Designing a minibinder for a universal stress protein

An arginine sits just past the end of a strand in our target, a universal stress protein from Pseudomonadota. Its long, positively charged side chain stands out at a site made largely of leucines, valines and alanines.

The target sequence: MSNYQHILVAVDFSKEFNSVLAKAVELQKLYNARLTLIHVVEYTGAMYTGEIPLPEDLDLDQRLAKQAETKLQEMIDEQKLANAGYQVEIGTPKREIVRVAEEQEADLIVLGSHGRHGLQLLLGSTANGVLHLAGCDVLAVRVES

The starting minibinder, 63 residues long: PHKRRITKKEKREYLERLAKEDISHILFIKGENALDMIFFGPNGKPHPSFEPRKDGTIDMTEF

Every complex described here is a prediction, and every effect on binding is computed from those models rather than measured.

That arginine is R142, and at the start it forms a salt bridge with binder D22. The binder's second strand runs alongside the target's strand, with binder S24, I26 and F28 making backbone hydrogen bonds to target R142, A140 and V138, respectively. Binder H25 and L27 lie against target L139, while binder F28 and L35 meet target L131.

Q: What happens with I23->R in a binder loop and M60->S in the fifth strand?

A: The mutant underperforms the starting design in silico. Binder I23 only grazes target L121 and R142, and M60 has no lasting contact. The mutant cannot be placed reliably on the target, so there are no new contacts to explain the loss.

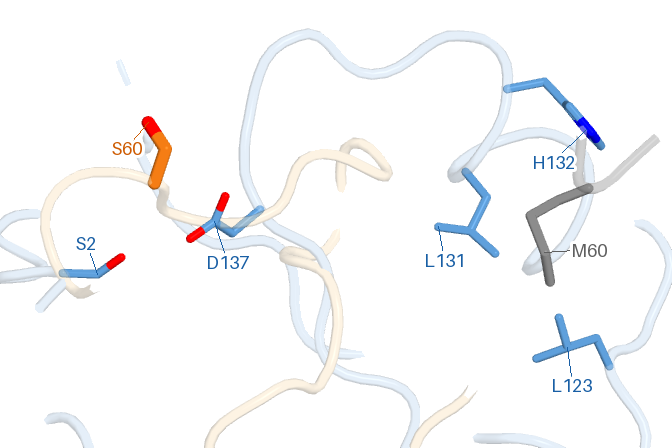
M60->S laid onto the earlier pose, with the old side chain gray, the new one orange, and target S2, L123, L131, H132 and D137 blue. These views use one predicted model apiece and draw its polar contacts as dashes; the description keeps to bonds found in a majority of the models.

Q: How about D22->Y and F63->T, both in binder loops?

A: Predicted affinity falls, and the starting design stays. Tyrosine cannot reproduce the salt bridge from binder D22 to target R142, which may contribute. But F63, though it has no stable target contact, changes too, and the mutant's position on the target is uncertain.

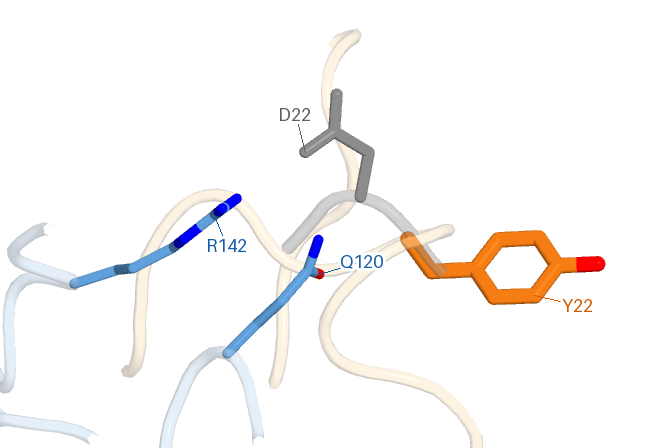
D22->Y laid onto the earlier pose, with target Q120 and R142.

Q: Suppose two binder glycines gain side chains, G31->K in a loop and G41->L in the third strand?

A: The pair is predicted to improve binding, and both mutations are carried forward. Neither position holds a contact with the target before or after, although binder F63 now rests on target L123. Replacing glycine restricts the backbone, so the benefit may come through the binder's own shape.

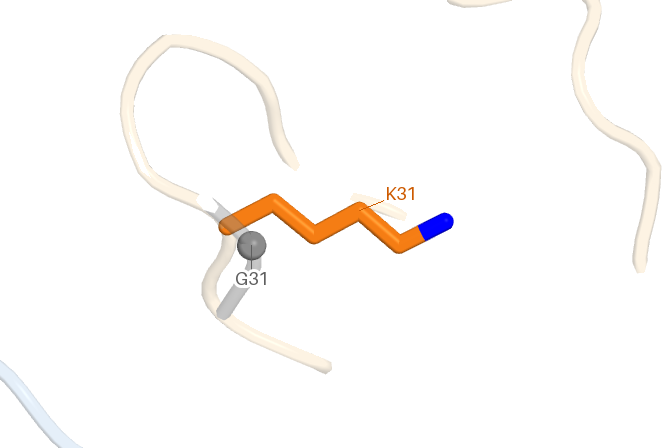
G31->K, with no target residue near enough to draw.

Q: What would you expect from P48->V in the binder's fourth strand?

A: Predicted affinity rises sharply, making this the best design so far. The contacts do not explain it: neither residue engages the target, binder F63 leaves target L123, and binder K30 loses its hydrogen bond to the backbone of target L131. Proline lacks a backbone amide hydrogen whereas valine suits strands, so a better-formed binder sheet is a plausible cause.

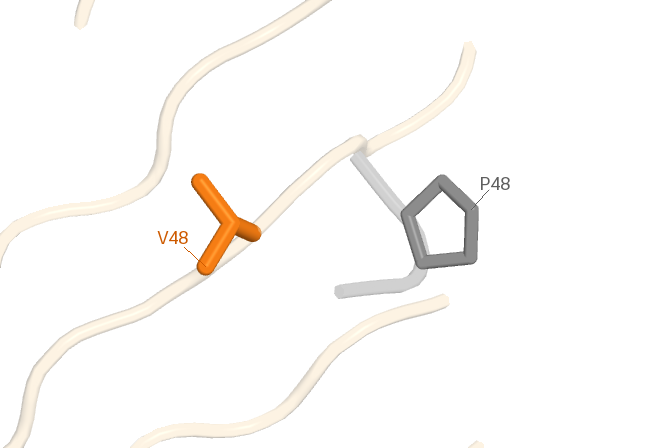
P48->V with the old binder laid onto the new pose and no target residue near enough to draw.

Q: And I29->D, in the binder's second strand?

A: This is predicted to impair binding severely, so isoleucine stays. Binder I29 lies against target D137, and aspartate puts one negative charge beside another. Repulsion is the likely cost. Binder L27 gains contact with target M1 and binder K30 recovers its bond to target L131, but these do not compensate.

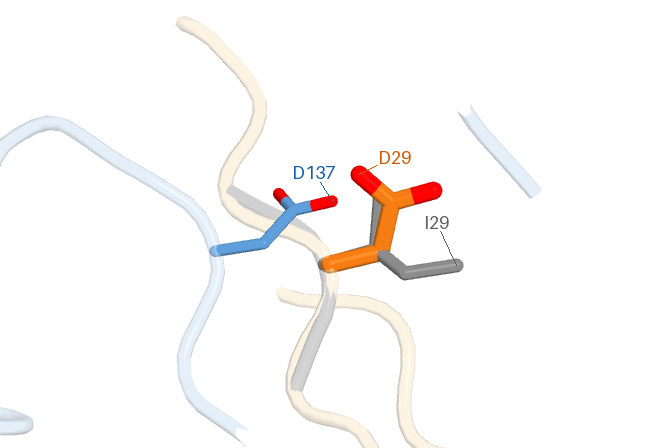
I29->D beside target D137.

Q: What comes of I23->Y in the binder loop, together with P46->I in the fourth strand?

A: The mutant outperforms the best design so far in silico, and both mutations are kept. Where binder I23 just brushes target R142, Y23 lies against both L122 and R142 and makes a backbone hydrogen bond to the arginine. Binder A19 also gains a hydrogen bond to R142, and binder E16 meets target L121. A broad aromatic ring suits both leucine and the flat end of arginine, which may explain the gain. Position 46 has no steady target contact either way, but removing another strand proline could also help.

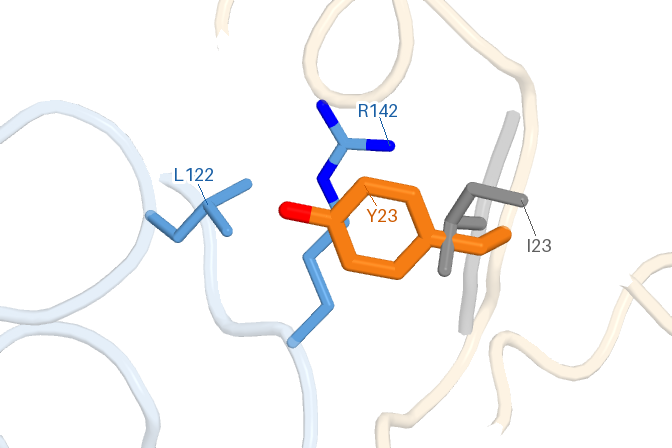
I23->Y with target L122 and R142.

Q: Now take Y23->E with K30->N, in the binder's loop and second strand. Which way does it go?

A: Predicted affinity falls steeply, and neither mutation is kept. Binder E23 hardly reaches target R142, despite their opposite charges, and loses L122. The shorter binder N30 retains hydrogen bonds to target A134 and D137 but gives up L131 and C136. Binder E16, A19 and L35 lose contacts as well. Either mutation could be responsible.

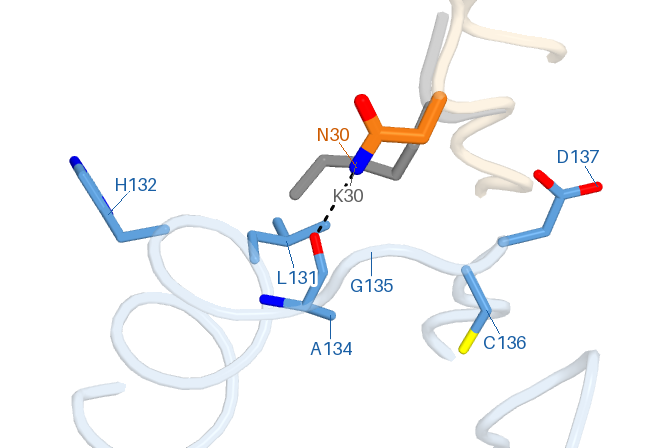
K30->N with target L131, H132, A134, G135, C136 and D137.

Q: How does the binder fare with I26->R and F28->V in its second strand?

A: It underperforms by a wide margin in silico, and the pair is dropped. The backbone hydrogen bonds at both positions survive, but binder R26 trades target L122 for L123. Binder F28 covers target L123, L131 and V138, whereas valine covers only L131. Binder Y23, L35 and F39 also lose contact with target leucines. A charge and a smaller side chain probably fit this hydrophobic patch poorly.

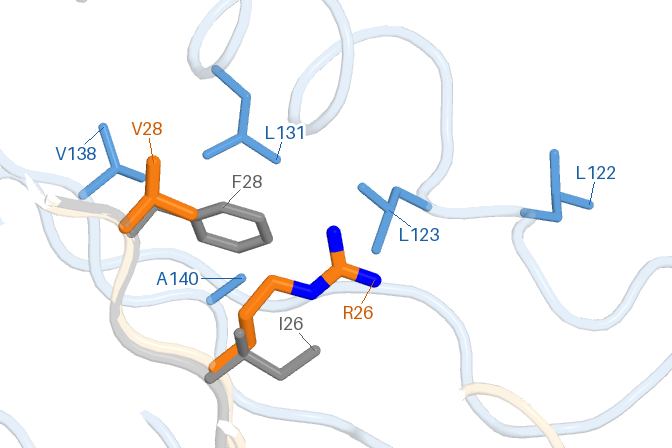
I26->R and F28->V with target L122, L123, L131, V138 and A140.

Q: What does H25->N do on the same binder strand?

A: Predicted affinity is essentially unchanged, and histidine stays. Asparagine keeps the contacts with target L139 and V141 but loses target K23, while binder E16 slips off target L121. Those lost contacts appear to matter little.

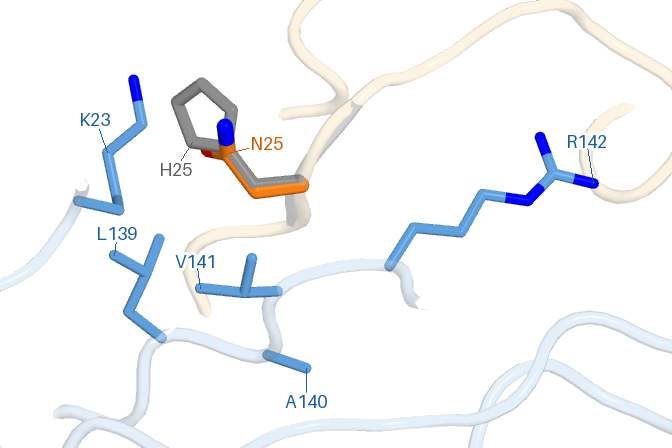
H25->N with target K23, L139, A140, V141 and R142.

Q: Consider I29->L in the binder's second strand and K45->I in its fourth. What follows?

A: The mutant is about level with the best design so far in silico and is not adopted. Binder L29 exchanges isoleucine's firmer contact with target D137 for light touches on S2, Y4 and D137. Position 45 has no stable target partner in either form. Tolerance of leucine fits the idea that charge hurt the aspartate mutant.

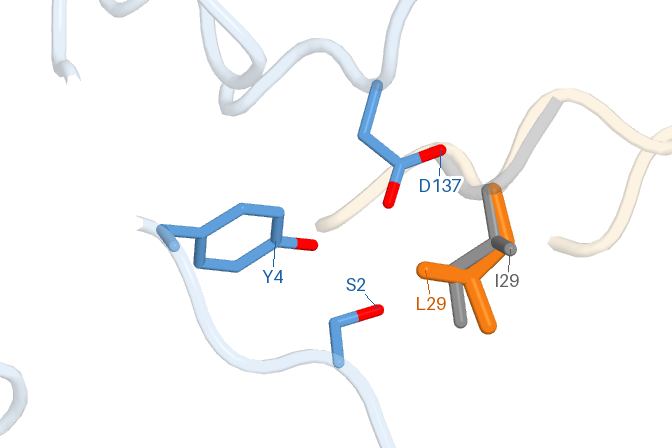
I29->L with target S2, Y4 and D137.

Q: What if E16->K reverses a charge in the binder's first helix?

A: Predicted binding hardly moves, so glutamate remains. Both side chains lean on target L121. Leucine has no charge to prefer, and the hydrocarbon stem of either residue can presumably serve.

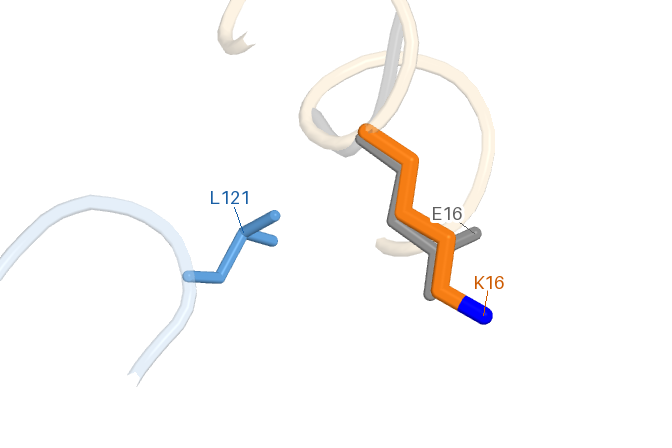
E16->K beside target L121.

Q: Where do Y23->D in the binder loop and L27->F in the second strand lead?

A: Together they are predicted to diminish binding greatly, and both are discarded. Binder F27 keeps target L139 and adds M1, Y4 and L108. Binder D23, however, loses target L122 and only skims R142. Binder A19 and E21 lose their hydrogen bonds to that arginine, and binder E16 leaves target L121. Losing the tyrosine is a likely cause, though phenylalanine's own effect cannot be separated.

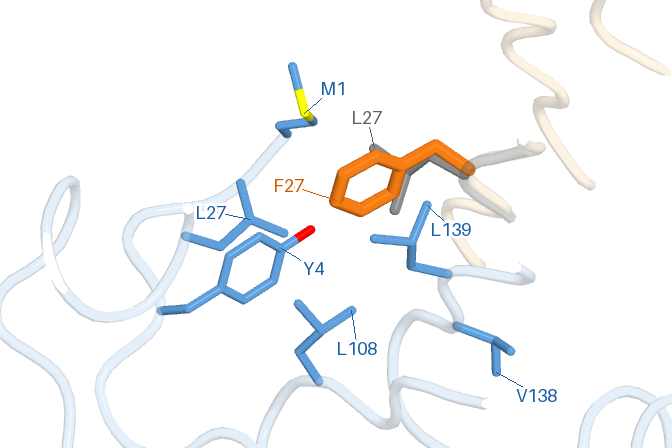
Binder L27->F with target M1, Y4, L108, V138 and L139.

Q: What is the effect of E16->M in the binder helix?

A: The mutant roughly ties in silico and is not carried forward. Methionine sits against target L121 as glutamate does, so a more hydrophobic side chain seems to add little here.

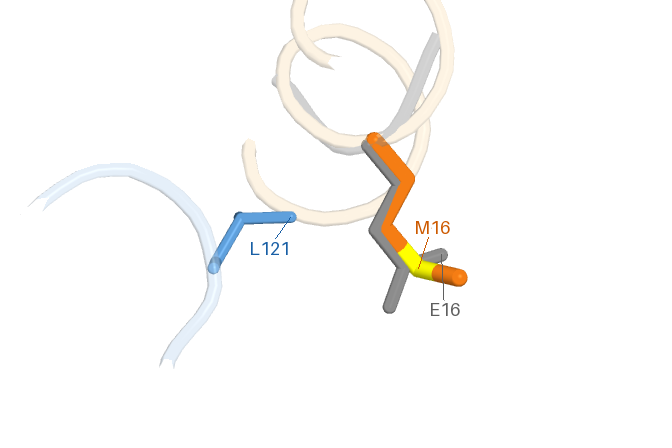
E16->M beside target L121.

Q: What about I26->K with F28->I in the binder's second strand?

A: Predicted affinity falls a long way, and the best design so far stands. Binder K26 contacts target A140 instead of L122, while binder I28 holds target L131 and V138 but misses L123. Binder Y23 and F39 come away from target L122, and binder L35 from L131. Backbone pairing again persists, suggesting that it is insufficient without side chains that cover the leucines.

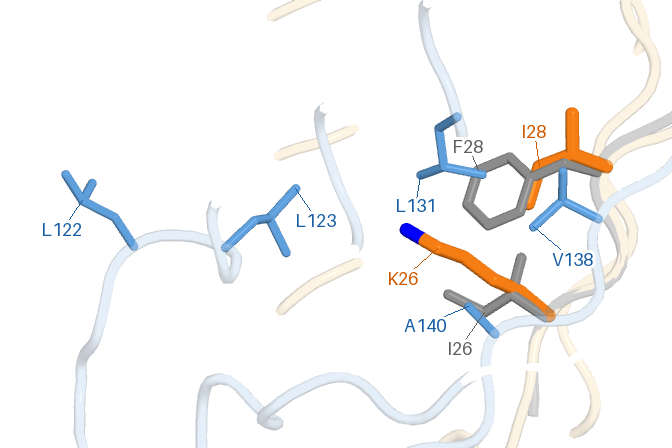
I26->K and F28->I with target L122, L123, L131, V138 and A140.

Q: Pair the binder loop mutation Y23->D with the strand mutation I29->N. What do you expect?

A: The combination is predicted to impair binding heavily and is set aside. Binder N29 still lies against target D137, but binder D23 loses target L122 and makes only glancing contact with R142 and E144. Binder H25 leaves target L139 and V141, and binder E16 leaves L121, although binder L15 gains target L119. Suspicion again falls on the missing ring, without clearing asparagine.

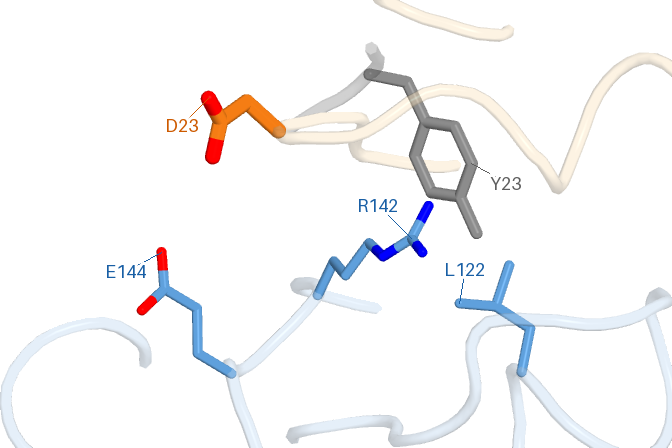
Y23->D with target L122, R142 and E144.

Q: How does D22->N in the binder loop compare?

A: Predicted affinity holds about steady, and aspartate is retained. In the best design so far, binder D22 no longer makes its original salt bridge and merely brushes target R142. Asparagine does the same, so the charge seems dispensable in this setting.

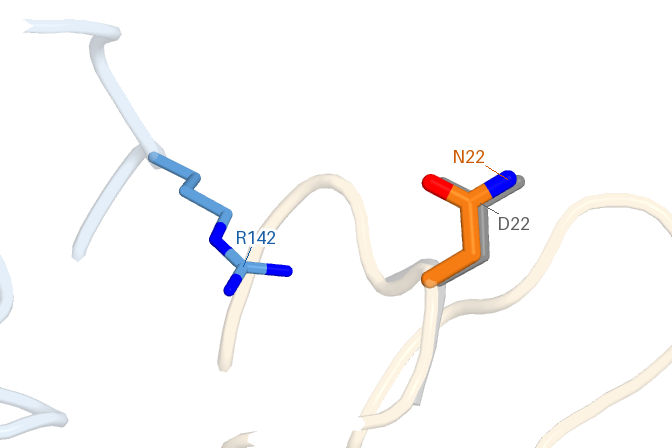
D22->N beside target R142.

Q: What results from E16->V in the binder helix and L27->I in the second strand?

A: There is no appreciable change in silico, and neither mutation is adopted. Binder V16 has a fainter contact with target L121, binder I27 keeps target L139 and adds M1, and binder H25 loses target V141. These shifts may be minor or may offset one another.

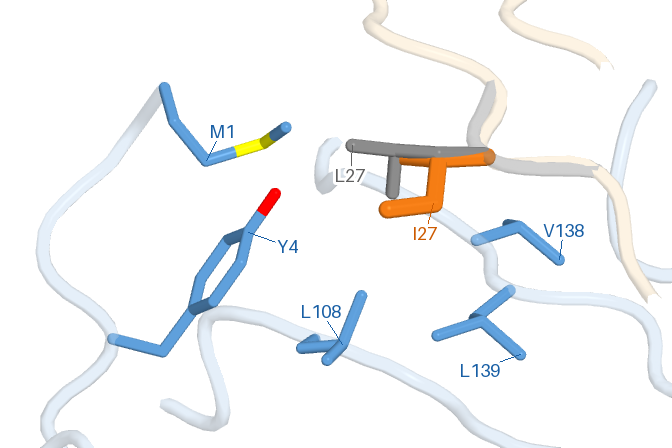
Binder L27->I with target M1, Y4, L108, V138 and L139.

The best design overall carries I23->Y, G31->K, G41->L, P46->I and P48->V. It far outperforms the start in silico, and its interface is predicted with confidence.

Its sequence: PHKRRITKKEKREYLERLAKEDYSHILFIKKENALDMIFFLPNGKIHVSFEPRKDGTIDMTEF

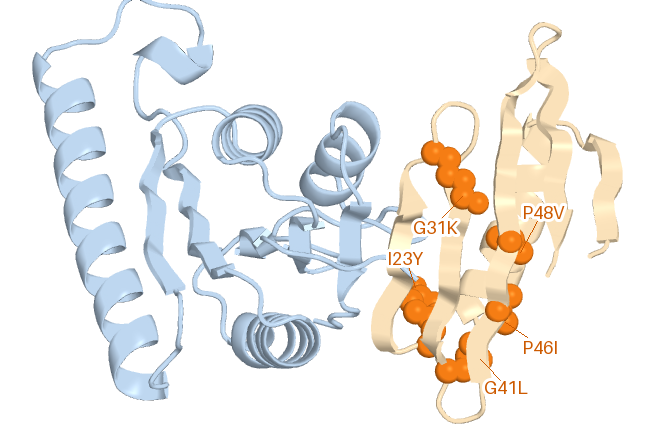
The final complex, with the target pale blue, the binder pale orange, and side chains that differ from the start as orange spheres.

For this target, the predictions favor a binder strand that pairs with the target's backbone through positions 24, 26 and 28 and covers the neighboring leucines. That means hydrophobic I26 against target L122 and large, aromatic F28 across target L123, L131 and V138, supported by binder L35 and F39. They also favor tyrosine at binder position 23, against target L122 and R142, and a long lysine at position 30, reaching the backbone of target L131 and A134. The preferences at 23, 26, 28 and 30 come from paired mutations, so each is an inference.

Binder positions 16, 22 and 25 tolerate the substitutions tried, and 27 and 29 accept either leucine or isoleucine. Away from the interface, valine in place of the strand proline at 48 is by itself predicted to boost binding greatly. The models argue against an acid at binder position 29, facing target D137, against trading the ring at 23 for an acid merely because an arginine is near, and against combining a positive charge at 26 with a smaller side chain at 28.